# Shaping a helical minibinder for a ricin B lectin domain

The target was a ricin B lectin domain-containing protein from the fungus Mycena venus, and the sequence shown may represent just one domain.

Target sequence: MILSDFQGNILDNSFANPKFPPIANNAVIGQSPNSPPTGTGQQWMWRTANATLGTLSIQNAVNGVWLSYPGATNPDQLSSFVGATTQLSQSQALAFRLFCSDTENSTYIAERESGFMLTSWPAEIGSPTTPVTYDGGALRPEQLWTFEYQPSA

The site consisted largely of loops and strands rich in aromatic residues and prolines. A 91-residue minibinder faced it with two helices.

Starting binder sequence: SRRRIRRRIYRRVYIMLLQSAIQLFELGVELIDDPDMDLEYLYDAAVYAYGIVLDYPEDEDSDEEEIETRDEAISTAFKALAELKEAIAAQ

Predicted starting complex, target first:
């Protein structure tokens, strides 16, 4: 799947390459869509974190890394200043709850313990990338992600 | 101020992105000796990452950590691209 933010940027495992070893603590940012985004660091997968609790983790399709945060030690330390990064194992991945919106294929993505939401920030003029962090939930457009599944090539 | 708070968020993430690029450049150099690696593919990946590093705006509000990390990323990219280019020529 492809996760698009409010401004049309795509959740991106930066510099991800199927021929490179996976890297922990690699920046996850918002980036202009690749052509195509599939087969790149812009391709992600929902993974069950806990079926009973209904939580999901998010895994990169290119190199198998997990959407998380730096160090991945304690989710109580999430804040607007904590950028999204990769981690190598699902045990270090964040677990999320999805809160669907009225818009089809759109959701808020909240960390299960803190309730902090995956948040994309506005692009600055001249910048090719946008910050992605975990910010306190207010159901803002910056926290609403549209997901799209790509058909098989 | 609001601009200062927003600037801190953007600074933290841009520094992380620059550090991720540095890791890619260093890994690219380490992989030169891997017989299974396509050196031209490594070079192209490094060129892409270097383009992202160069596209960062320079402004008067940049702090010392941003400037130093960007300078390190540029220096590391230059060395990695030169080593990869030399390795490709030696094939």

Binder helix 1 ran from target Phe81 and Trp121, past target Phe15, to a target loop carrying Phe20, Pro21 and Ile23. Helix 2 lay alongside it.

All structures and binding effects described here were predicted by computation, not measured. Each variant was compared with the parent sequence, meaning the best design up to that point. Residues belong to the binder unless identified as the target's.

## The middle of helix 1 and the target's Phe15

The first variant combined Ser20Tyr and Tyr56Leu. Ser20 had rested against target Phe15 and hydrogen-bonded to target Asn26 and the backbone of target Ala27, while Tyr56, in a loop, had grazed target Pro128. The pair was predicted to be strongly affinity-reducing. Tyr20 lay against target Asn26 without those hydrogen bonds, and Leu56 met target Thr129. A bulky ring probably suited the serine's polar niche poorly, although either change could have been responsible.

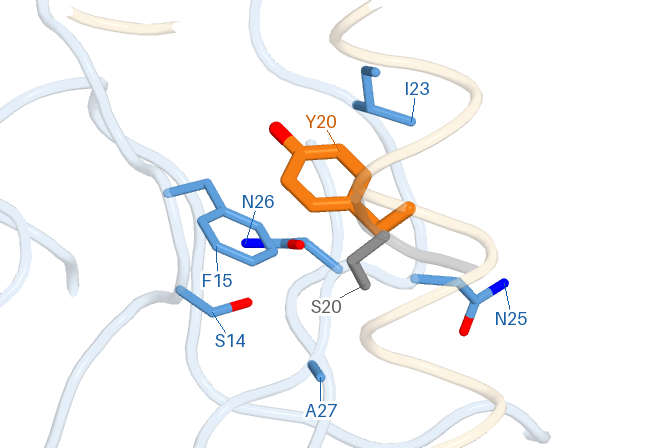
Ser20Tyr beside target Phe15, Asn26 and Ala27, with the old side chain gray, the new one orange and target residues blue. Only one of the repeated predictions is pictured each time, with dashes for its possible hydrogen bonds; some don't hold up in repeat predictions, and the text doesn't count them.

Next came Arg8Glu, Leu17Phe, Ala21Leu and Leu42Glu. Arg8 had touched target Phe81, Leu17 and Ala21 target Phe15, and Leu42 target Phe20. This variant was predicted to be a far poorer binder than the parent sequence. It could not be placed reliably on the target, so crowding around target Phe15 and a charge beside target Phe20 remained conjectures.

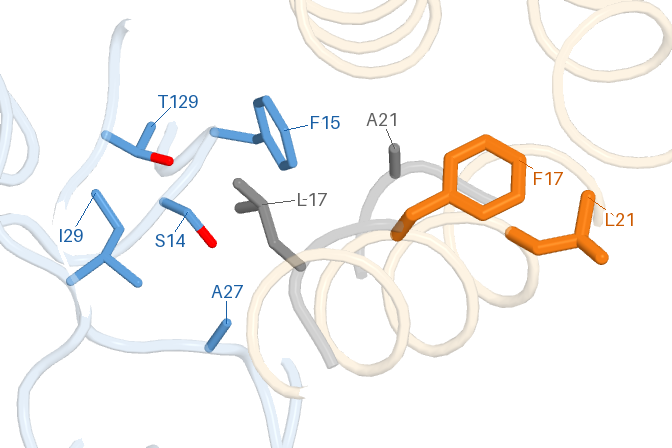
Leu17Phe and Ala21Leu, overlaid on the parent pose, near target Phe15, Ala27 and Thr129.

Leu17Ala shortened a side chain that had reached target Phe15, Ala27 and Thr129, and Gln23Lys replaced a neighbor of target Ile23. With both introduced, modelled binding held steady. Ala17 only brushed the surface, while Lys23 still leaned on target Ile23. The leucine's bulk seemed dispensable, unless the lysine had compensated for its loss.

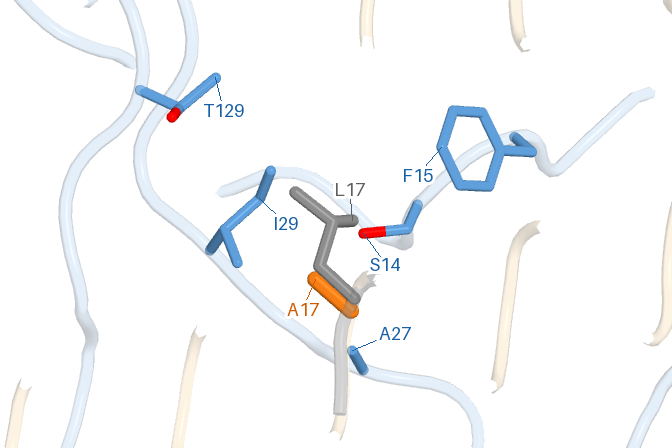
Leu17Ala among target Phe15, Ala27, Ile29 and Thr129.

## Position 27 and the target's Phe20 loop

Leu17Met altered the same leucine, together with Leu27Ala, where the original side chain had spanned target Phe20, Pro21 and Ile23. Predicted affinity decreased relative to the parent sequence. Met17 retained only target Phe15 and Ala27 only target Phe20, while Tyr14 lost its hydrogen bonds to target Ser127 and Thr129. Thinner hydrophobic coverage was a plausible cause.

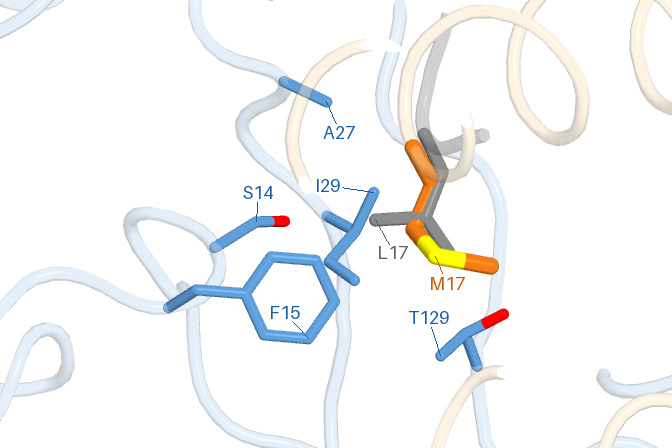
Leu17Met facing target Phe15, Ala27 and Thr129.

Leu27Tyr and Ala45Asn each replaced a residue lying against target Phe20, the second from helix 2. For this binder, they were computed to be binding-neutral. Tyr27 settled on target Pro21, and Asn45 skimmed target Asn17. Aromatic rings pair well with proline, which may have offset the lost contacts.

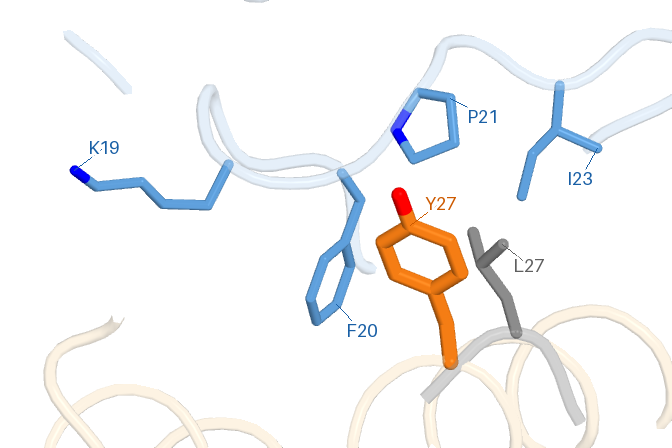
Leu27Tyr beside target Phe20, Pro21 and Ile23.

Leu27Gln revisited that loop, accompanied by Arg6Pro at a position that had touched target Pro122. The prediction classed this variant as affinity-neutral. Pro6 made no lasting contact, but Arg7 formed a salt bridge with target Glu124. Gln27 lay on target Phe20 and hydrogen-bonded to the backbone of target Pro21, suggesting that a sufficiently long polar side chain could stand in for leucine.

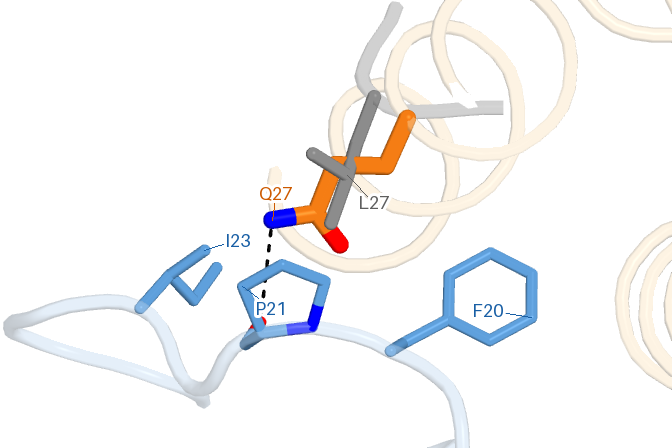
Leu27Gln with target Phe20, Pro21 and Ile23.

## The target's Trp121 patch and the interface edges

Ile9Thr, Tyr10Phe, Arg12Phe and Ala21Arg came together. Ile9 and Tyr10 had both met target Trp121, with Tyr10 also hydrogen-bonding to the backbone of target Pro122. Arg12 had grazed target Phe81, and Ala21 had faced target Phe15. The variant was expected to bind far more poorly than the parent sequence, and no dependable arrangement emerged. Possible causes included a smaller hydrophobic surface at position 9, the missing tyrosine hydroxyl and a large charged residue at position 21.

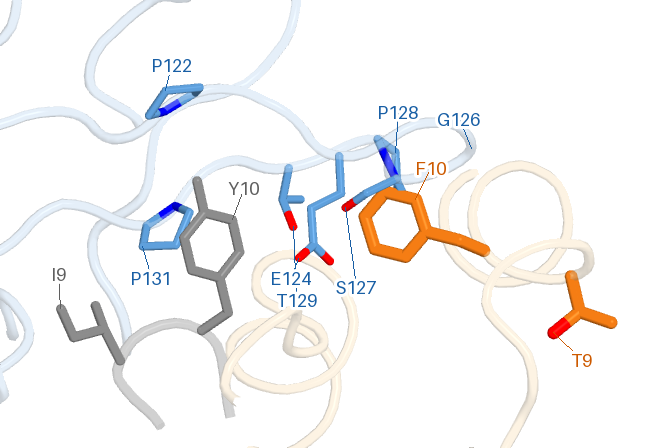
Tyr10Phe and Ile9Thr, overlaid on the parent pose, near target Pro122, Glu124 and Pro131.

Arg8Ser, Met37Ile, Ala45Met and Tyr48Lys replaced residues touching target Phe81, Lys19, Phe20 and Phe15, respectively. Introducing them left predicted binding about the same. Ser8 and Lys48 fell out of contact, Ile37 nearly did, and Met45 reached target Asn17. New hydrogen bonds, from Arg12 to the backbone of target Phe81 and from Tyr56 to target Thr129, may have balanced the losses.

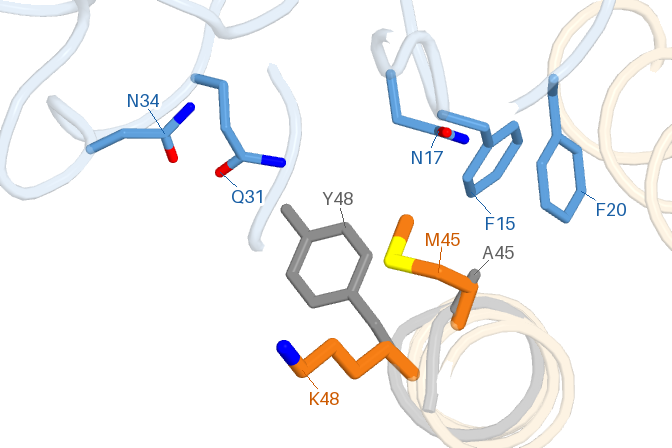
Ala45Met and Tyr48Lys near target Phe15, Asn17 and Phe20.

Arg6Ile and Leu31Val affected opposite ends of helix 1, where Arg6 had met target Pro122 and Leu31 had brushed target Phe20 and Pro21. Computed affinity was maintained. Ile6 nestled against target Trp121 and Pro122, and Arg2 paired with target Glu142, but Val31 lost touch and Tyr14 gave up its hydrogen bonds. Gains and losses apparently cancelled.

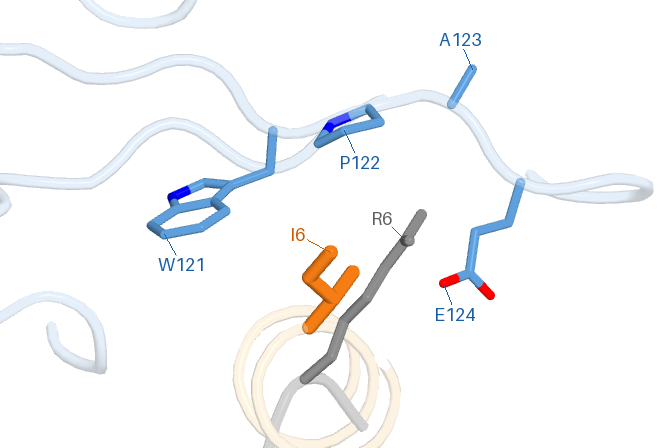
Arg6Ile next to target Trp121 and Pro122.

Another variant carried Tyr14Asp, Leu27Gly, Leu31Tyr and Tyr41Met. Tyr14 had bonded to target Ser127 and Thr129, both leucines had faced the target's Phe20 loop, and Tyr41 had covered target Asn17 and Lys19. Together the changes were predicted to hinder binding. Tyr31 found target Pro21, but Asp14 and Gly27 made no stable contact and Met41 scarcely reached target Asn17. Position 27 again seemed to need some length, though the other losses could also have mattered.

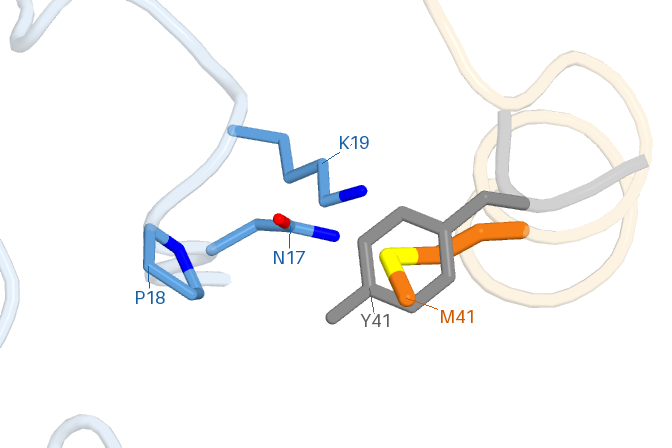
Tyr41Met beside target Asn17, Pro18 and Lys19.

Arg6Trp, Ile9Arg, Ser20Glu and Asp55Tyr altered partners of target Pro122, Trp121, Asn26 and Pro128, respectively. The set was computed to be severely affinity-reducing. No trustworthy complex was available to explain why, but long charged side chains plausibly fitted neither the aromatic patch at position 9 nor the niche at position 20.

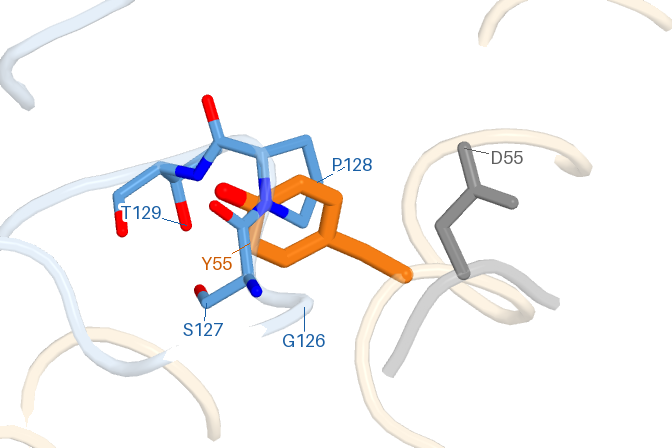
Asp55Tyr, overlaid on the parent pose, near target Ser127, Pro128 and Thr129.

## Around the target's Phe15 and Phe20 rings

Leu24Val and Gly28Ala lay one helical turn apart. Leu24 had touched target Phe15 and Phe20, whereas Gly28 had lacked a consistent partner. The variant was predicted to be a better binder and became the parent sequence. Val24 kept target Phe15, and Ala28 took over target Phe20. Sharing the rings between two compact residues may have improved the fit, and alanine also favors helices more than glycine does. Neither change was tested alone.

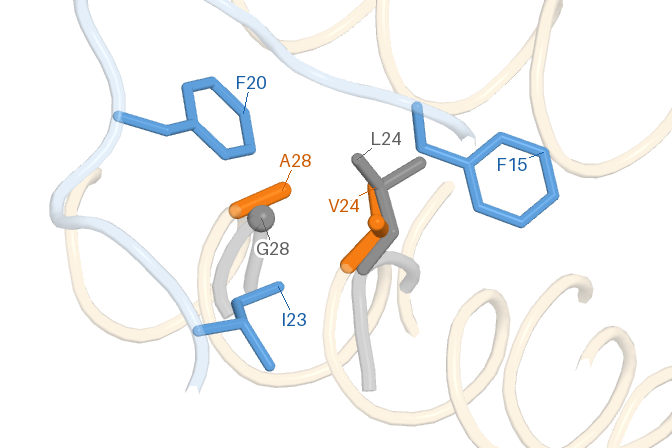
Leu24Val and Gly28Ala with target Phe15, Phe20 and Ile23.

On this background, Ala21Leu enlarged a neighbor of target Phe15, and Tyr56Arg replaced a residue now hydrogen-bonded to target Thr129. Their introduction gave much looser modelled binding. Leu21 still touched target Phe15 and Arg56 formed a salt bridge with target Glu124, but Ser20 came off target Phe15 and Ala45 off target Phe20. The leucine may have wedged the surfaces apart, although losing Tyr56 was another possible cause.

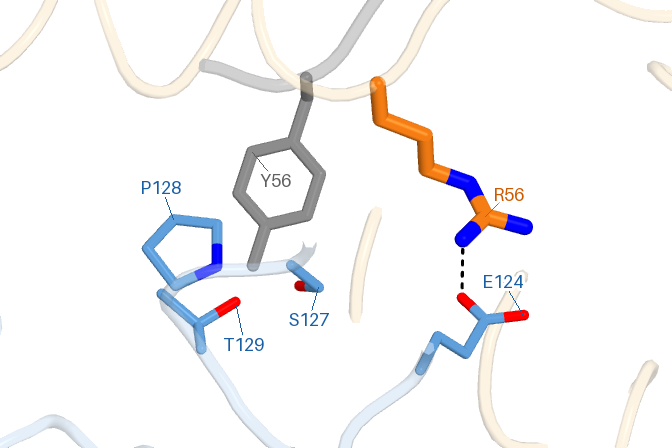
Tyr56Arg near target Glu124, Pro128 and Thr129.

## Along the binding face of both helices

Arg6Leu, Ile9Tyr, Leu17Glu and Tyr56Phe followed. Arg6 had contacted target Pro122, Ile9 target Phe81 and Trp121, Leu17 target Phe15 and Ala27, and Tyr56 target Thr129. Predicted affinity fell sharply. Leu6 reached target Phe81 and Trp121, while Tyr9 lost the latter. Glu17 hydrogen-bonded to target Ser14, and Phe56 rested on target Pro128 without a hydrogen bond. Burying a carboxylate against target Phe15 may have cost more than its new bond repaid.

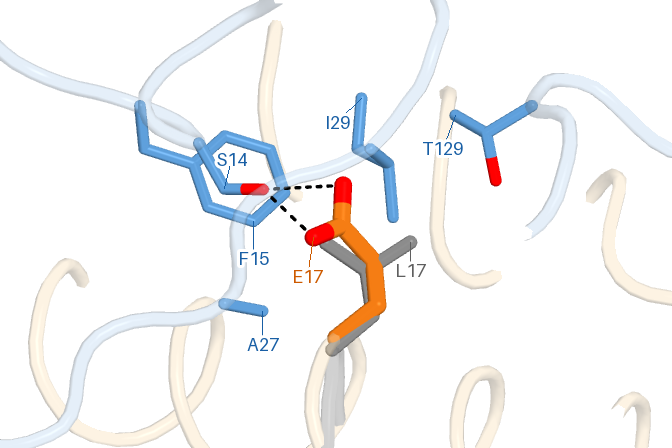
Leu17Glu among target Ser14, Phe15 and Ala27.

Ile5Leu, Arg6Tyr, Gln23Lys and Ala49Pro replaced residues lying against target Phe81, Pro122, Ile23 and Phe15, respectively. They were predicted to help binding, and all four entered the parent sequence. Leu5 only grazed target Phe81, Tyr6 met target Trp121, and Lys23 added a hydrogen bond to the backbone of target Ala24. In helix 2, Pro49 stayed on target Phe15 and Ile52 gained target Pro128. The aromatic pairing and new bond probably contributed, but no single change could be credited, and Gln23Lys had earlier appeared in a neutral variant.

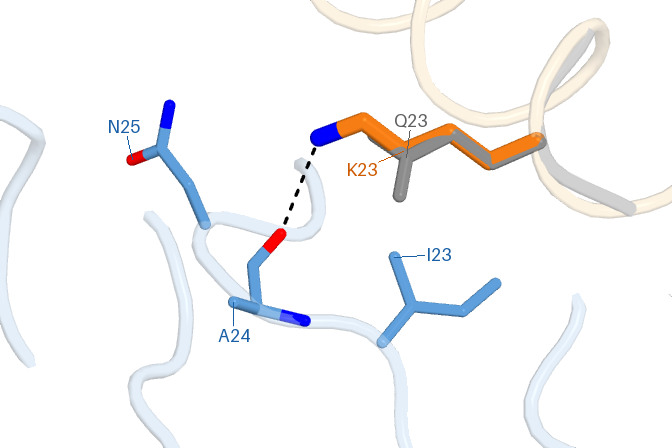
Gln23Lys beside target Ile23, Ala24 and Asn25.

Leu5Phe, Arg12Lys, Leu17Met and Lys23Gln were then combined. Leu5 and Arg12 had skimmed target Phe81, Leu17 had touched target Phe15 and Ile29, and Lys23 had engaged target Ile23 and Ala24. The combination was predicted to be affinity-reducing. Met17 spread more widely, reaching target Ser14, Ala27 and Thr129 as well, but Phe5 and Lys12 disengaged and Gln23 lacked the backbone bond. Those losses may have outweighed any benefit of the broader contact.

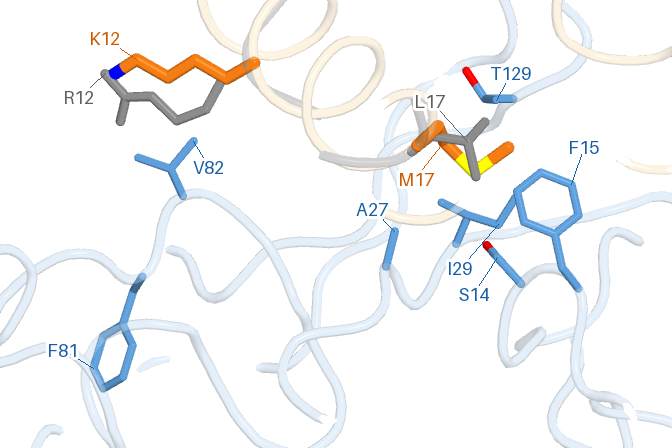
Leu17Met and Arg12Lys near target Phe15, Ile29 and Phe81.

## The interface as a whole

The best design overall carried Ile5Leu, Arg6Tyr, Gln23Lys, Leu24Val, Gly28Ala and Ala49Pro. It was predicted to bind better than the starting design, with a confidently modelled interface.

Final binder sequence: SRRRLYRRIYRRVYIMLLQSAIKVFELAVELIDDPDMDLEYLYDAAVYPYGIVLDYPEDEDSDEEEIETRDEAISTAFKALAELKEAIAAQ

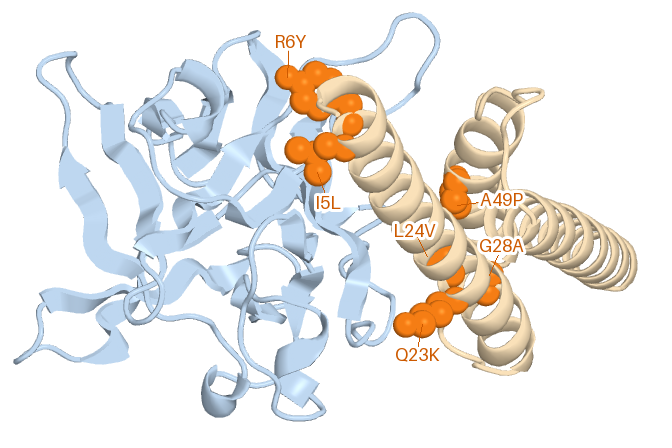
The final complex, with the target pale blue, the binder pale orange and side chains differing from the start as orange spheres.

The predictions favored compact side chains around target Phe15 and Phe20: Ala21, Val24 and Ala28 for close hydrophobic contact, and Ser20 for hydrogen bonds to target Asn26 and Ala27. At the target's Trp121 patch, they favored aliphatic Ile9 alongside aromatic Tyr6 and Tyr10, although position 6 was tolerant. Lys23 offered a hydrogen bond to the target backbone. Position 27 accepted leucine, tyrosine or glutamine, and position 17 leucine or alanine.

The predictions disfavored variants with bulk or charge at positions 20 and 21, alanine or glycine at 27, methionine, phenylalanine or glutamate at 17, or replacements for Ile9 or Tyr56. Because changes always came in groups, each of these preferences remained an inference.